# Fitting a minibinder to a DUF4136 protein

How does a small protein cover exposed aromatic rings while satisfying the polar groups around them? This site on a DUF4136 domain-containing protein from Pedobacter poses that problem, mixing tyrosine, phenylalanine and tryptophan with charged loops.

Target sequence: MNHLKFLILTLVLFFCVNKSNAQVDHLEPVGGIFDVYSFQFDYYSSVRKVLFNGLTDDPEIRFLVMPSFSPENVLDVIKDEEKDKYYIEYHIAEQSIWYSKNKADVKISKFRKQLSKSSVALIKNLYRTAIFNSRFIQKESLGVDGTQYFFSINDSGLKTGTVWSPGEKSLMRELVEVGYGLIEFAKSDKVEINNDLVERITNLTIKLK

Starting 75-residue binder: MREIPVTPAMHNAFVKFLIQEKGIPAEEVNRMEIDDPRVLDLLREFLNFYFGIDPEDVDFKWSDNGGYLIIRLRR

A model of the two together, with the target as the first chain:
Amino acid sequence: MNHLKFLILTLVLFFCVNKSNAQVDHLEPVGGIFDVYSFQFDYYSSVRKVLFNGLTDDPEIRFLVMPSFSPENVLDVIKDEEKDKYYIEYHIAEQSIWYSKNKADVKISKFRKQLSKSSVALIKNLYRTAIFNSRFIQKESLGVDGTQYFFSINDSGLKTGTVWSPGEKSLMRELVEVGYGLIEFAKSDKVEINNDLVERITNLTIKLK
Amino acid sequence: MREIPVTPAMHNAFVKFLIQEKGIPAEEVNRMEIDDPRVLDLLREFLNFYFGIDPEDVDFKWSDNGGYLIIRLRR
């Protein structure tokens, strides 16, 4: 723990000197979250086995958060085929998988509650709009700290877009903040997403069109 | 002497550097092993490109738990 705190401070100093310009208003398309290169494979395989344990390969909506210095976490919206109902599921590693020696032993905290069909439709429309606007950047900012985010929807197959640590005023930061709002809902006692979050989702969808 | 972990973000940035800046074909990058001395030389080059760190000042070691790589910087 003390080494990690020291390393975080050291990286903050390097970040301030080297300046990152992650002002991104669109996602980049990816073929699959786990389609990675060889020396990344062990980590992503561990995330799949540990963090995604008990999750479907075919969620309606997925928000994956891969931070540099904190636990990995994922939010899914799934359809329960037997009950014809939708659920929001949130998994968070109890410690960073990346920094653990025995990654398979990392414990996961899990949250699950029902989500209304109207809320699913609203969120899925936002994610579809953001993912439809995905494009590759000619020259992207390369960062060595921060968070990689993935956004997926089931739209005749799983479609995924990604962004690294979008800037505070960017549309992709607004998309990330909606994802955090859904996480807070999943962890709460509330039965429905609040009107403020509904408005944020609606307004962002309009901005992305 | 300073020690910095290789982070997941750094791994991602290194892959992009190899493909986009070094022009290394994706299938060749896909066969790389992080403990190969030649790959570690490319990682030194990446650190120089991105942070201006002199490759002569860079060494690597595994963390005490063996789970991740650590960058060691000379002054």

All structures and binding effects described here are computed predictions, not laboratory measurements. Each variant is built on the running best, initially the starting binder. Residues belong to the binder unless marked as the target's.

## E27S, N30D and F49Y

In helix 2, N30 rests on target Y37 and hydrogen-bonds to target S38, while E27 and helix 3's F49 have no lasting contacts. Which binds more strongly, this variant or the running best?

Result: Neither; their predictions look equivalent, so the edits are dropped. D30 keeps the hydrogen bonds but leaves target Y37, and S27 and Y49 stay unengaged.

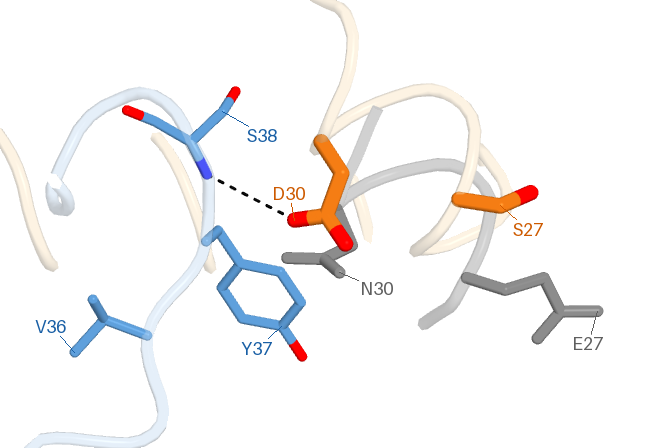
N30D and E27S with target V36, Y37 and S38 (old side chains gray, new orange, target blue). Throughout, dashed lines are the polar contacts of just the one model drawn; only those that persist from model to model count as bonds in the text.

## E3K, P8V and I19M

Loop residue P8 nestles against target Y43, S68 and W98, helix 1's I19 meets target Y37, and strand 1's E3 has no partner. Are these edits good or bad for binding?

Result: Bad, by prediction, and they are discarded. K3 stays unengaged, V8 loses target S68, and M19 loses target Y37. The binder shifts and V15 and K16 lose packing, suggesting a poorly seated helix 1.

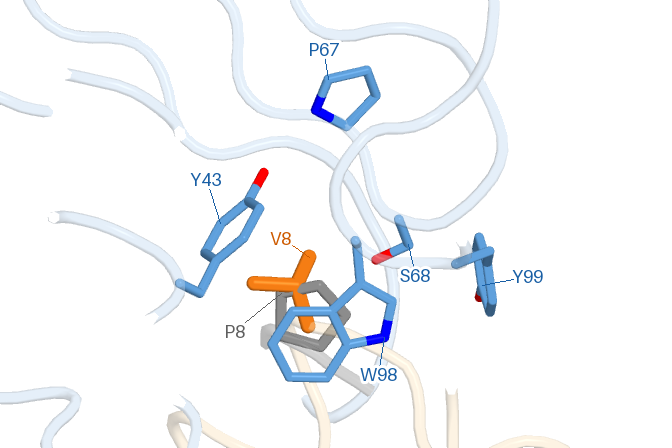
P8V with target Y43, S68 and W98.

## A13L, A26E and Y68I

A13 in helix 1 touches target L142, A26 in helix 2 touches target Y37, and loop residue Y68 touches target Y99. Stronger binder, weaker binder, or no change?

Result: A far weaker predicted binder, which is set aside. It cannot be placed reliably, so crowding at the former alanines is only a guess.

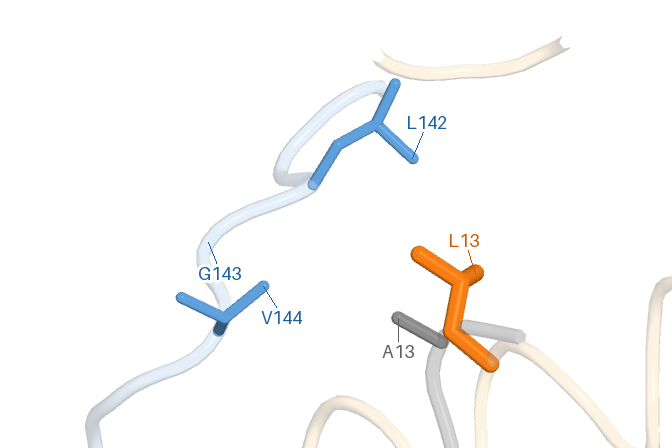
A13L with target L142, G143 and V144.

## E21Q, Y50W and L73F

Helix 1's E21 forms a salt bridge with target K139. Helix 3's Y50 lies along target L142 to V144, hydrogen-bonding to the backbone, while strand 3's L73 has no partner. What effect on binding should we expect?

Result: Essentially none is expected, and the starting binder stays. Q21 loses the bridge, F73 stays unengaged, and W50 trades tyrosine's hydrogen bonds for one to target K19 while still covering target L142 and V144. Gains and losses may cancel.

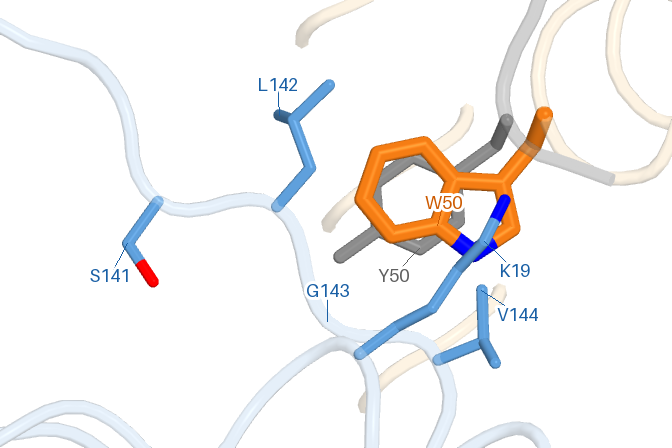
Y50W with target K19, L142 and V144.

## P8Q, H11E and V29I

P8 sits against target Y43, S68 and W98, helix 1's H11 against target F39 and W98, and helix 2's V29 against target Y37. Do these edits improve the binder?

Result: The prediction says so, and all three carry forward. Each keeps its aromatic partners, and Q8 adds a hydrogen bond to target Y44, although L18 loses target F39. That bond, impossible for proline's side chain, may help, but no edit is tested alone.

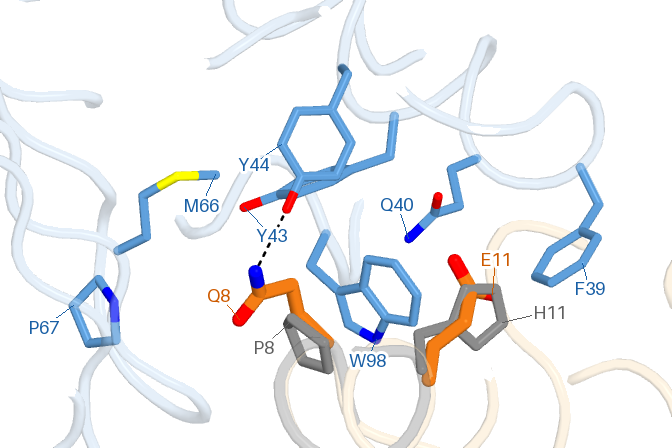
P8Q and H11E with target F39, Y43, Y44 and W98.

## E21Q, N30D and F49Y

In the running best, E21 and F49 lack stable partners, while N30 meets target Y37 and S38. Is this combination favourable for binding?

Result: Yes, it is predicted to be favourable, and it is kept. D30 holds target Y37 and the backbone of target S38, Y49 grazes target K139, and Q21 stays free. The binder shifts, bringing P5 onto target F69 and A9 onto target W164. Each edit appears earlier in a neutral variant, so the benefit probably depends on combination or background.

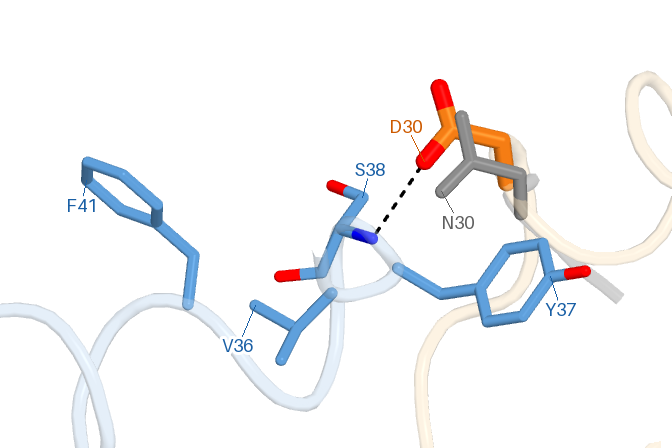
N30D with target Y37, S38 and F41.

## Q8D, E11Y and G67L

Q8 touches target Y43 and W98, E11 touches target F39 and W98, and loop residue G67 hydrogen-bonds through its backbone to target K103. How does this variant rank against the running best?

Result: The running best is predicted to bind far more strongly, and it stays. The variant has no dependable placement; shortening residue 8 or enlarging the others might spoil the fit.

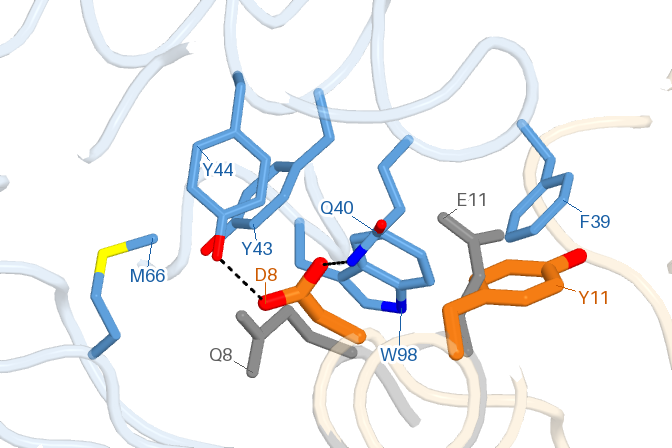
Q8D and E11Y with target F39, Y43 and W98.

## N12D

N12 in helix 1 hydrogen-bonds to target Q40 and Y44. Is a negative charge here good or bad?

Result: Good for predicted binding, and N12D carries forward. D12 keeps the same partners, while Q8 gains target M66 and Y50 gains target E140. A carboxylate may accept stronger hydrogen bonds than the similarly shaped amide.

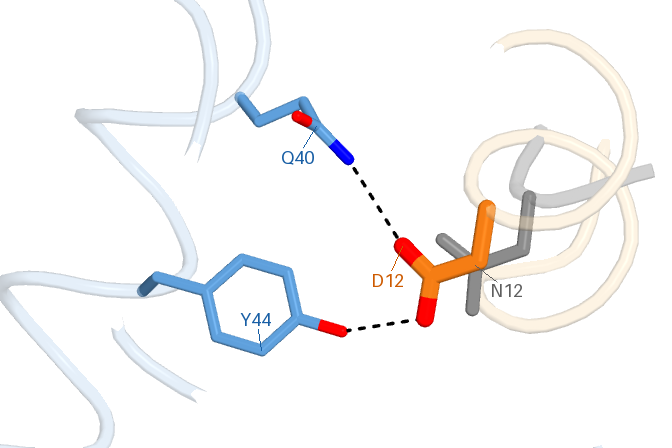
N12D with target Q40 and Y44.

## M32Q

Loop residue M32 leans on target F39. Does glutamine make the binder stronger, weaker, or no different?

Result: Weaker, as modelled, so methionine stays. Q32 makes a backbone hydrogen bond to target S38 but leaves target F39. Although I29 now reaches that ring, methionine's nonpolar cover seems more valuable.

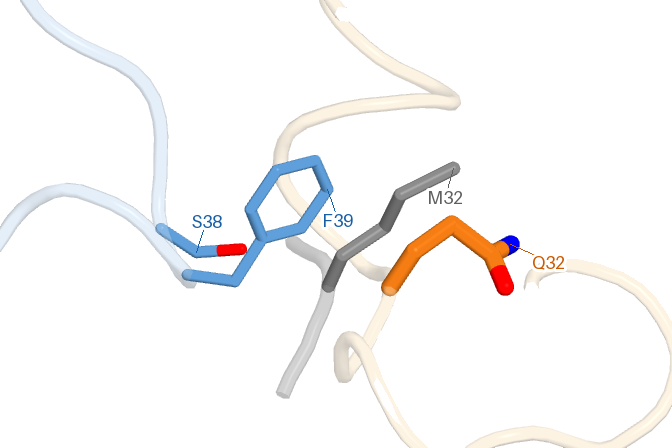
M32Q with target S38 and F39.

## Q8E, D30M and Y50F

Besides packing against the target, Q8 hydrogen-bonds to its Y44, D30 to its S38 backbone, and Y50 to its E140. What is the expected effect of these edits?

Result: Binding is expected to diminish sharply, and none is kept. No trustworthy complex emerges. Methionine and phenylalanine lack the old hydrogen-bonding groups, which may matter, as may the new charge at position 8.

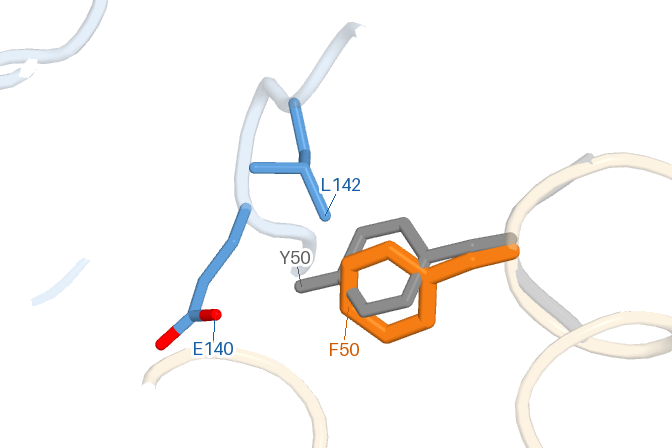
Overlay of Y50F with target E140 and L142.

## P5Q and E11K

P5 in strand 1 lies against target F69 and Y99, and E11 against target F39 and W98. Is this variant an improvement?

Result: It appears not; predicted binding worsens greatly, and both edits are dropped. With the binder's position uncertain, either the lost proline ring or the reversed charge could be responsible.

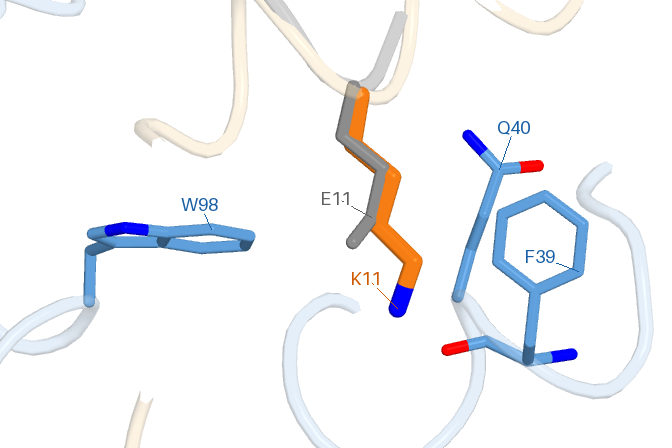
Overlay of E11K with target F39, Q40 and W98.

## K16E, I29L and I34K

Helix 1's K16 forms salt bridges with target E28 and E140, I29 touches target Y37, and loop residue I34 touches target F39. Are these edits favourable?

Result: No, they are predicted to be highly unfavourable and are discarded. No reliable arrangement emerges, but E16 plausibly repels the target's glutamates, and K34 may suit the ring poorly.

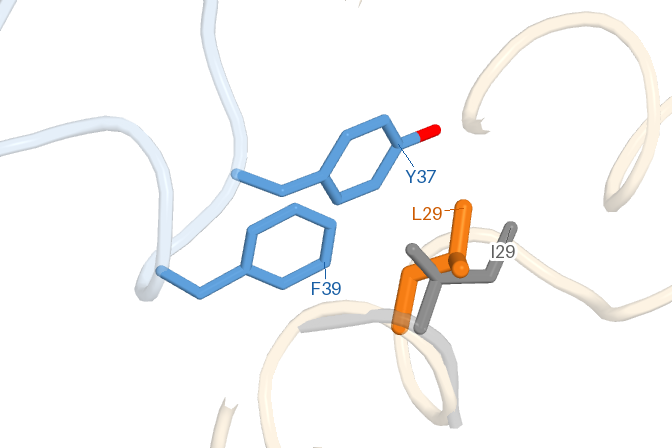
Overlay of I29L with target Y37 and F39.

## K16R and G67A

K16 pairs with target E28 and E140, and G67's backbone bonds to target K103. Does the variant or the running best bind more strongly?

Result: The variant is predicted to be stronger and becomes the running best. R16 loses target E28 but both pairs with and rests against target E140. A67 brushes target W98 to K101 and K103, and Y49 engages target K139. Arginine's broad charged group may help, though its share is not isolated.

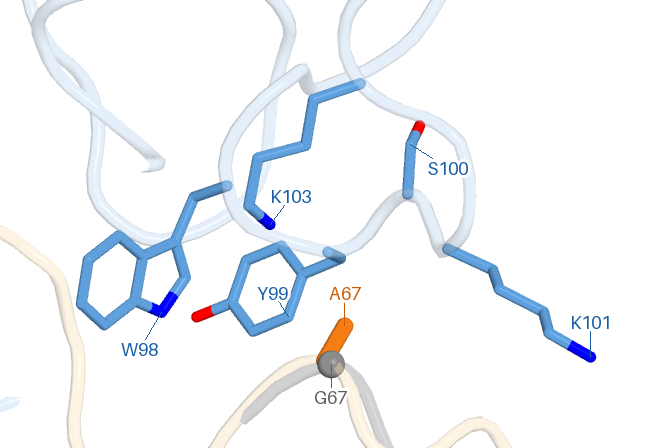
Overlay of G67A with target W98, Y99, S100, K101 and K103.

## I29W and N65E

I29 touches target Y37, while loop residue N65 touches target K101 and hydrogen-bonds to the backbone of target Y99. Good or bad for binding?

Result: Bad, as computed, and neither edit is kept. W29 spreads across target Y37 to F39, perhaps displacing D30 and M32, which lose their ring contacts. E65 keeps target K101 but loses the hydrogen bond, plausibly because a carboxylate cannot donate one.

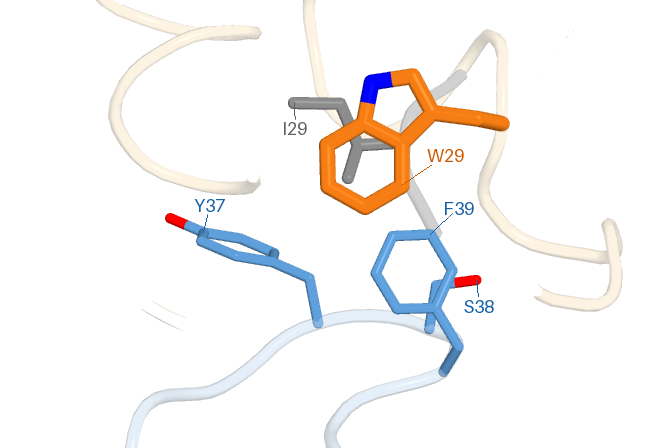
Overlay of I29W with target Y37, S38 and F39.

## V15K

V15 in helix 1 tucks against target Y37, F39 and Q40. Where does this variant belong: stronger, weaker, or unchanged?

Result: Far weaker in the prediction, so valine stays. K15 retains only target F39, and Q8, M32 and F46 also lose packing. A long, charged side chain probably fits badly among these rings.

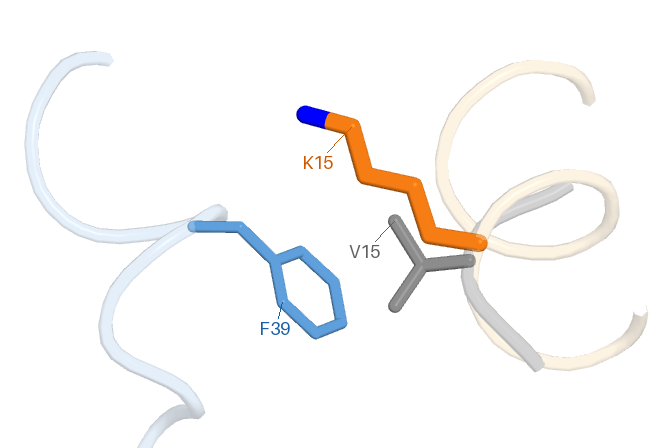
Overlay of V15K with target F39.

## What this target wants

The overall best carries P8Q, H11E, N12D, K16R, E21Q, V29I, N30D, F49Y and G67A. It is predicted to bind far better than the start, with a confidently modelled interface.

Its sequence: MREIPVTQAMEDAFVRFLIQQKGIPAEEIDRMEIDDPRVLDLLREFLNYYFGIDPEDVDFKWSDNGAYLIIRLRR

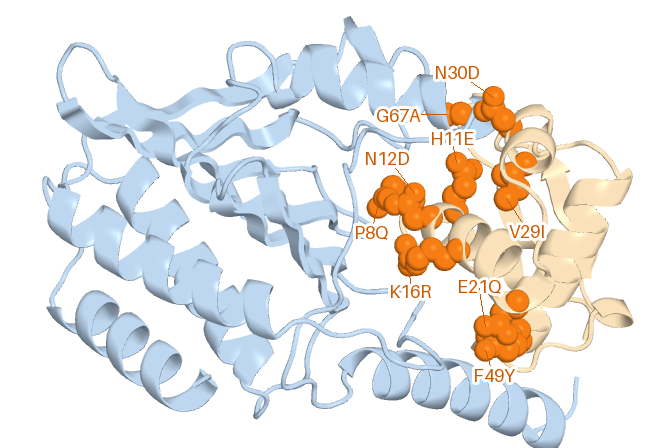
The final complex, with the target pale blue, the binder pale orange and changed side chains as orange spheres.

The predictions favour moderately sized nonpolar side chains at binder positions 15, 19, 29, 32 and 34, covering target Y37 and F39. Nearby, they favour E11 against target F39 and W98, Q8 against target Y43 and W98, and D12 bonding to target Q40 and Y44. On the flanks, positive R16 and aromatic Y49 and Y50 hold the loop around target E140, while P5, N65 and Y68 meet target Y99.

Single edits give the firmest advice: the predictions favour aspartate at 12 and disfavour lysine at 15 and glutamine at 32. Grouped edits caution, less certainly, against acids at 8 or 16, lysine or tyrosine at 11, and bulky replacements at 13, 29 or 67.